The target is a response regulatory domain-containing protein from the PVC group.

Target sequence: MARILLVDDEETVLRSMGILLKGEGHTIVAIQKSDEAARLVQSESFDLLITDLRMAPVDGMQLMRLAHESHPAMPMIVISAYAADAIAEQSFATGCVAYIKKPFRIQQVIDAVRKALASSG

Starting binder sequence: SYKKKYKKLIKKFIKKMEKLIKKYKKLLSKKKLELLEEVKEFNIDNAYEQLDEIEKSGEDEDDESLKEFEKFLESDIKNFERAIKYLANDDDD

Predicted complex (target, then binder):
């Protein structure tokens, strides 16, 4: 069981993935607004960040940098529609532990969460 | 064709999710049922997007790939049922 910050500007994705992850026994703090997510990662503690990259006003790369500065040991997972290898490489360089391309299966996300949490424990 | 086989697996997947919602319907508020329909549509959209990628790639399709796709859909069914049970036990409404 983990406290997960889930960030995505698509409300439907946020609700559906949030419910599916709660079904796996996690506590989900689901945030649609990226500037609110940026505030939360700097003021609260989470066991894991899951974020999309294409968001405004704070994009996912910026959010990861803020999260890493505030919580250097917190794992971060990116879920993104971007297919370019360079964006995946940049995401890993910023500190994410998994980069999941859309379209994805929910089991892929569930497995990545389990692996990320096991590594930080 | 393999395309038809993949689509048949997706239709079976949809029917299984509908059966699960029906099985638990009396334990769920109208609001929670609406949320589950949204999660079902999310899962369906993901499955068709994966089929779209297979069709666009034109890559080799074989019985092993088809079995793996079915295995992933079965995992998604298990995850979907756990989400239903979570909502059935959630006191928020």
């Amino acid at each position: 069981m983990a406290r997960i910050l889930l960030v995505d500007d698509e409300e439907t994705v946020l609700r559906s993935m949030g419910i599916l992850l709660k079904g796996e026994g996690h506590t989900i703090v689901a945030i649609q607004k990226s500037d609110e997510a940026a505030r939360l990662v700097q003021s609260e503690s989470f066991d894991l960040l899951i974020t999309d990259l294409r968001m405004a006003p704070v994009d996912g790369m910026q959010l990861m940098r803020l999260a890493h500065e505030s919580h250097p040991a917190m794992p971060m997972i990116v879920i993104s529609a971007y297919a370019a290898d360079a964006i995946a490489e940049q995401s890993f360089a910023t500190g994410c532990v998994a980069y999941i391309k859309k379209p994805f299966r929910i089991q892929q996300v569930i497995d990545a969460v389990r692996k990320a949490l096991a590594s930080s424990g | 064709s393999y395309k038809k086989k993949y689509k048949k697996l997706i239709k079976k997947f949809i029917k299984k999710m509908e059966k699960l919602i029906k099985k638990y319907k009396k334990l769920l508020s109208k609001k929670k049922l609406e949320l589950l329909e949204e999660v079902k549509e999310f899962n369906i959209d993901n499955a068709y997007e994966q089929l779209d990628e297979i069709e666009k790639s034109g890559e080799d399709e074989d019985d092993e790939s088809l079995k793996e796709f079915e295995k992933f859909l079965e995992s998604d069914i298990k995850n979907f049922e756990r989400a239903i049970k979570y909502l059935a036990n959630d006191d928020d409404d």

All structures and binding effects described here are predicted by computation, not measured experimentally.

The binder change V39W is predicted to impair binding severely relative to the starting design, which serves as the reference. V39, on binder helix 2, sits against target S16, I19 and L20. The mutant cannot be placed reliably on the target, probably because tryptophan is too bulky for this space.

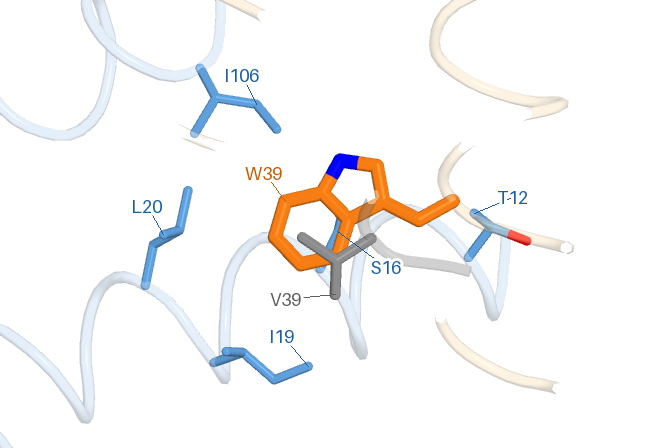
Binder change V39W, with the old side chain in gray, the new one in orange and target T12, S16, I19, L20 and I106 in blue. These views use one predicted model apiece and draw its polar contacts as dashes; some don't hold up in repeat predictions, and the text doesn't count them.

A83H, on binder helix 3, is also predicted to impair binding severely. The alanine lies against target I19 and L20, and no dependable complex emerges with histidine. A larger, polar ring presumably does not fit where a methyl group meets these aliphatic side chains.

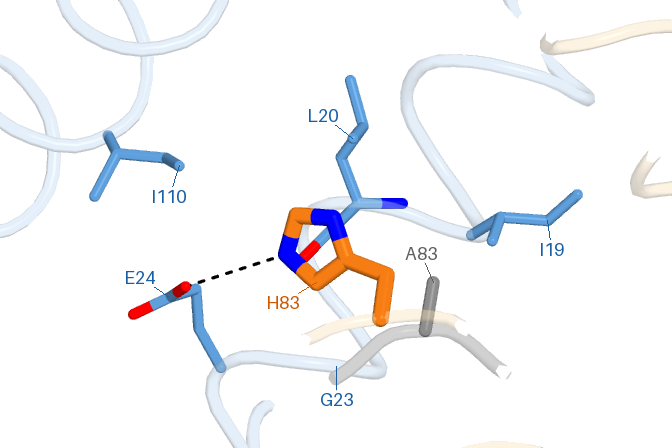
A83H beside target I19, L20, G23, E24 and I110.

For V39I, the prediction is impaired binding. Isoleucine keeps the valine's contacts with target S16, I19 and L20, so the contacts alone do not explain the loss. Together with V39W, the result suggests little room for even one extra carbon.

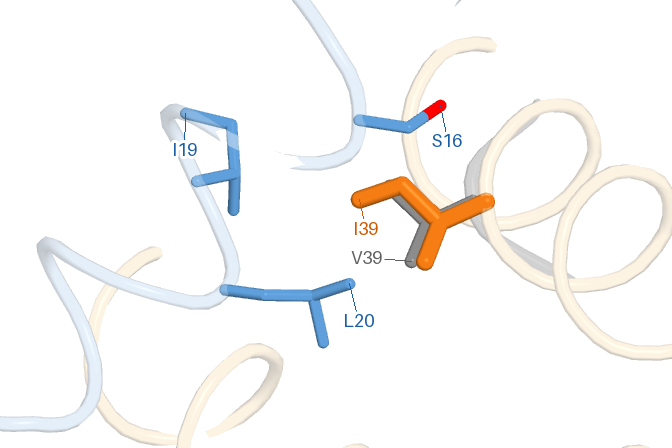
V39I with target S16, I19 and L20.

L35M+F42V is predicted to impair binding greatly. On binder helix 2, L35 touches target I19, while F42 covers target V13, S16, L20 and F104. The mutant has no credible bound arrangement. Valine may be too small to cover this largely hydrophobic patch, but the two changes are not separated here.

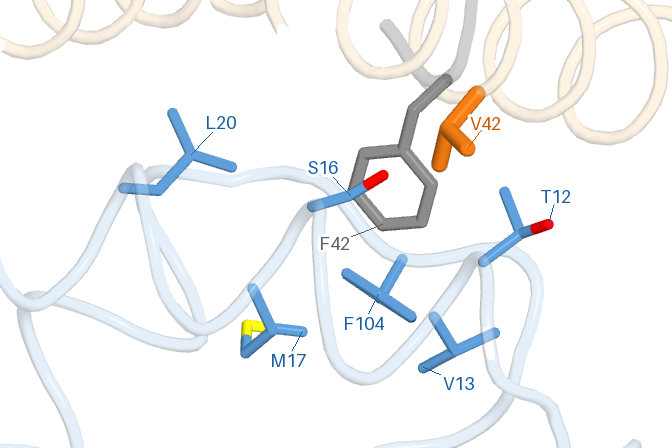
F42V with target T12, V13, S16, M17, L20 and F104.

F80Q is predicted to impair binding. Phenylalanine and glutamine at this helix 3 position both only graze target L20, leaving no clear explanation at the interface. The ring may instead support the binder's own hydrophobic core.

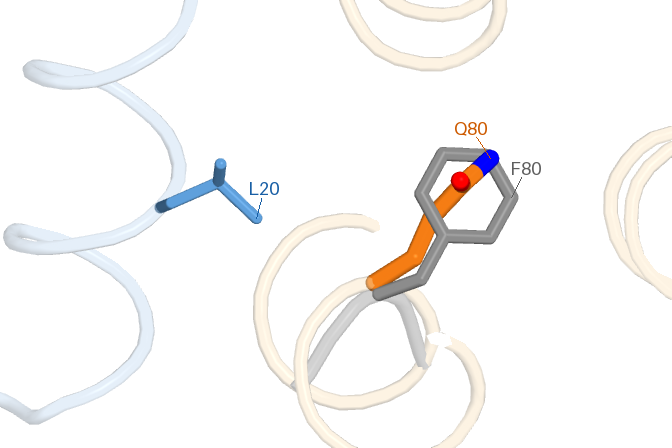
F80Q near target L20.

Binding is also predicted to be impaired by R82G. The arginine, on helix 3, rests against target E24 and forms a salt bridge with it, whereas glycine merely brushes target G23. Binder Q50 also loses its hydrogen bond to the backbone of target F104. The missing charge pair and glycine's poor helix propensity may both contribute.

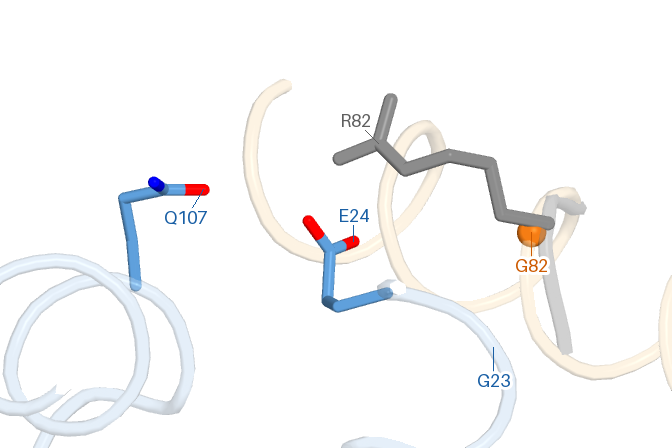
R82G with target G23, E24 and Q107.

E38D+F72Y leaves predicted binding about the same and is not kept. On helix 2, the shorter aspartate preserves the salt bridge to target R15 but gives up contact with target T12. On helix 3, tyrosine lies against target R105 as phenylalanine does. Conserving the charge and the ring seems sufficient.

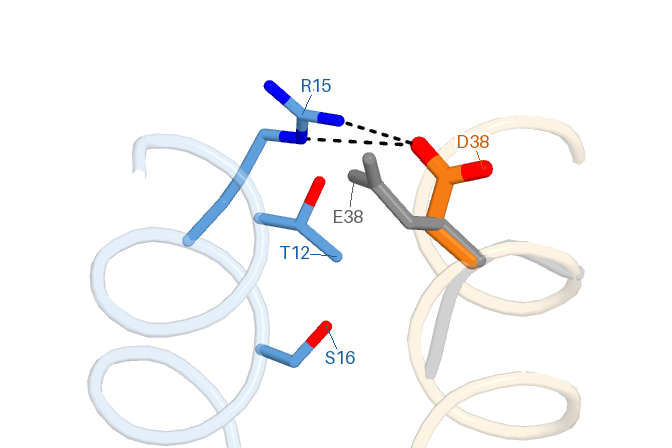
E38D with target T12, R15 and S16.

V39E+E49Y is predicted to impair binding severely. In the reference, V39 meets target S16, I19 and L20, and E49, further along helix 2, meets target P103. No reliable complex is obtained for the mutant. A larger, charged side chain in the valine's tight site is a plausible cause, although E49Y may contribute.

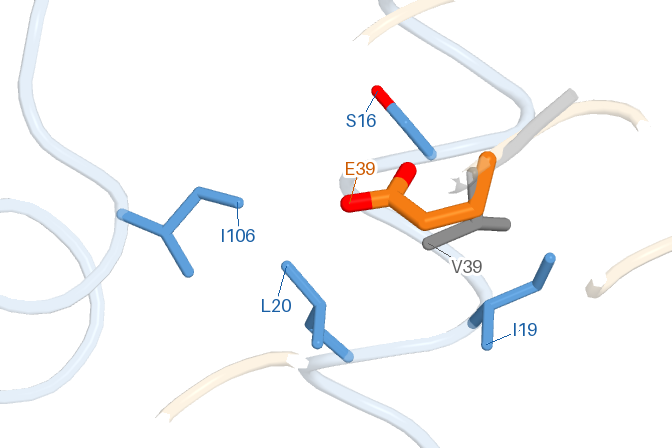
V39E with target S16, I19, L20 and I106.

Predicted binding is essentially unchanged by F72W+Y86D. Tryptophan maintains the contact with target R105. Aspartate, on helix 3, keeps the tyrosine's contacts with target K22 and G23 and gains a salt bridge to that lysine, as does binder D90. These charge pairs bring no net benefit, perhaps because they are exposed to water, and the starting design remains the reference.

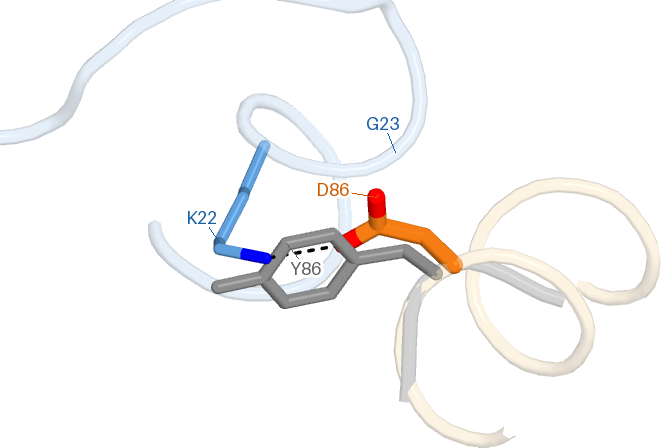
Y86D beside target K22 and G23.

N43L is predicted to improve binding. The asparagine, on helix 2, scarcely reaches target L20, whereas leucine settles against target L20 and I106. Matching these aliphatic residues with a nonpolar side chain probably extends the hydrophobic interface beside binder V39 and F42. This mutant becomes the reference.

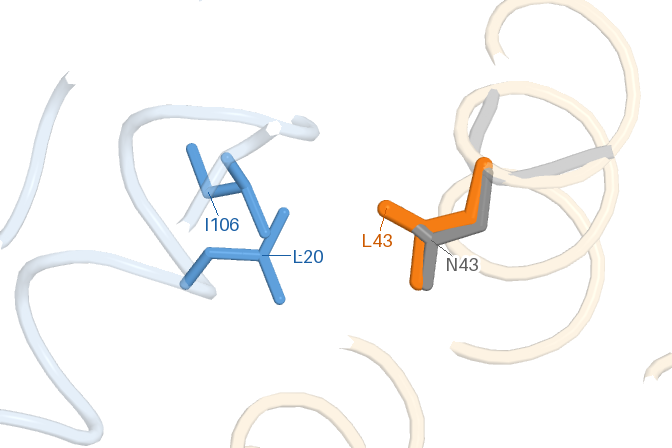
N43L with target L20 and I106.

Adding S75A is predicted to improve binding further. The serine, on helix 3, hydrogen-bonds to target Q107, which alanine only skims, and binder L43 loses its contact with target I106. These losses do not account for the gain, which might reflect alanine's greater helix propensity. The change is carried forward.

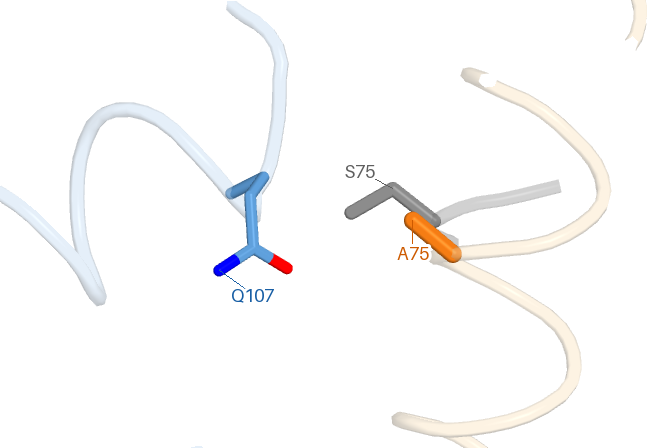
S75A beside target Q107.

With N46Q+L73N, binding is again predicted to improve. On helix 2, N46 hydrogen-bonds to the backbone of target F104; the longer glutamine keeps that bond, adds one to the backbone of target I106 and lies against target F104 and R105. On helix 3, L73 has no lasting target contact, whereas asparagine hydrogen-bonds to target R105. Binder F42, L43 and F72 gain contacts with target M17, I106 and Q107, respectively, while binder Q50 loses a hydrogen bond to the backbone of target P103. Better polar pairing around this target loop may explain the gain, but neither change can be credited alone. Both enter the reference.

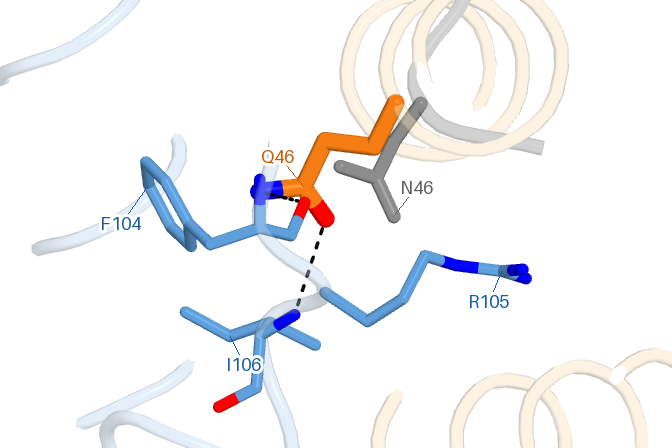
N46Q with target F104, R105 and I106.

Q46N+N79A has little effect on predicted binding and is not adopted. Asparagine at position 46 loses the backbone hydrogen bonds and only grazes target F104 and R105. On helix 3, N79 hydrogen-bonds to target Q107 and rests on target I110, whereas alanine just brushes target L20, E24 and I110. Binder F72 also loses target Q107, but new contacts of binder F42 with target F104 and binder D76 with target I106 may compensate. Q46 thus appears dispensable, at least alongside N79A.

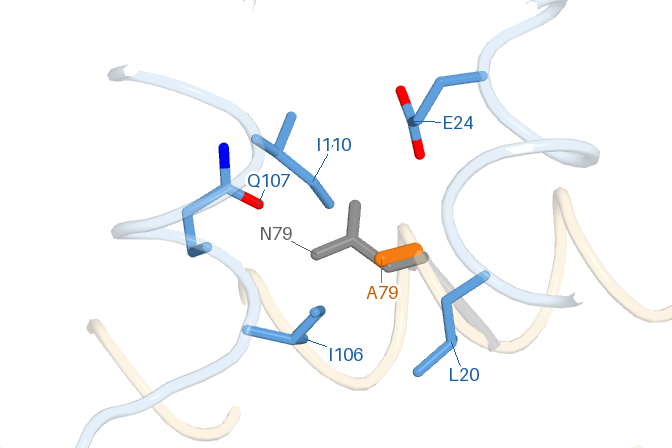
N79A with target L20, E24, I106, Q107 and I110.

L87F is predicted to leave binding much as it is, so the reference stands. Both side chains contact target I19 from helix 3, and the larger ring finds no additional partner.

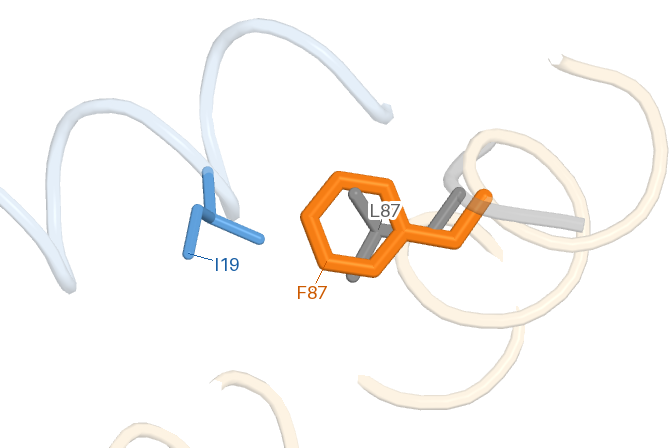
L87F beside target I19.

Y86A is likewise neutral for predicted binding and is not retained. Alanine hardly reaches target K22 and G23, which the tyrosine covers, and binder L87 loses contact with target I19. Consistent with the mutant containing Y86D, the ring seems to contribute little.

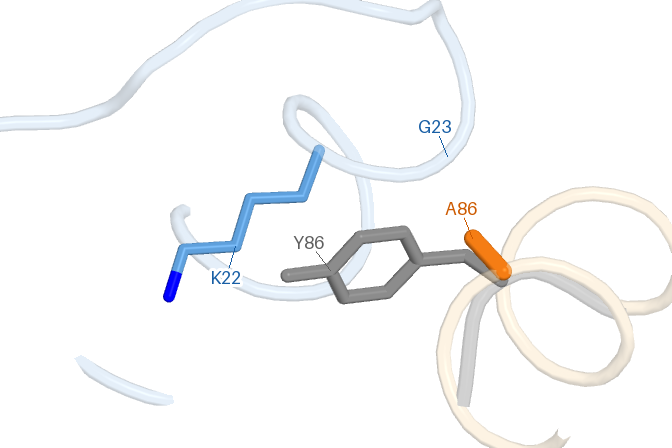
Y86A with target K22 and G23.

F42G is predicted to impair binding. The reference phenylalanine spans target V13, S16, M17 and L20, while glycine makes no persistent target contact. Binder Q46 also loses its hydrogen bond to the backbone of target F104. Lost hydrophobic coverage would fit both this mutant and the one containing F42V, and glycine may also loosen the helix.

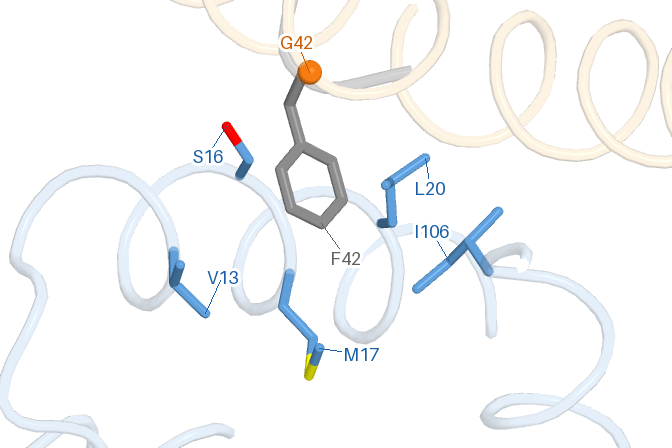
F42G with target V13, S16, M17, L20 and I106.

The best design overall carries N43L+N46Q+L73N+S75A. It is predicted to bind far better than the starting design, and its interface is modelled with confidence.

Final binder sequence: SYKKKYKKLIKKFIKKMEKLIKKYKKLLSKKKLELLEEVKEFLIDQAYEQLDEIEKSGEDEDDESLKEFEKFNEADIKNFERAIKYLANDDDD

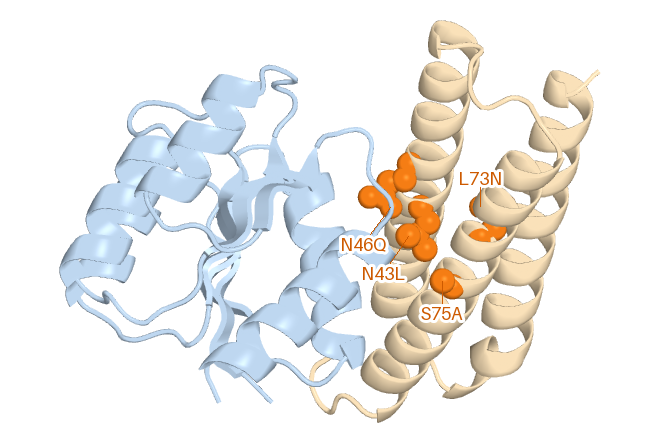
The final complex, with the target in pale blue, the binder in pale orange and the side chains that differ from the start as orange spheres.

The predictions favor a binder whose helices 2 and 3 fit closely over the mostly hydrophobic surface around target I19 and L20. This means compact side chains at binder V39 and A83, a broad nonpolar ring at F42 and an aliphatic residue such as leucine at position 43. Binder F80 and A75 are also preferred, possibly because they support the fold.

Around this patch, the predictions favor polar partners: binder R82 opposite target E24, and the Q46 and N73 pair facing the target loop at F104 and R105, though their separate contributions are unresolved. Either acidic residue appears acceptable at binder position 38, opposite target R15, as do different aromatic rings at position 72, opposite target R105. Binder positions 86 and 87 tolerate the changes tried. The changes to avoid are added bulk at binder positions 39 and 83, probably charge at 39, a small residue at 42, a polar replacement at 80 and glycine at 82.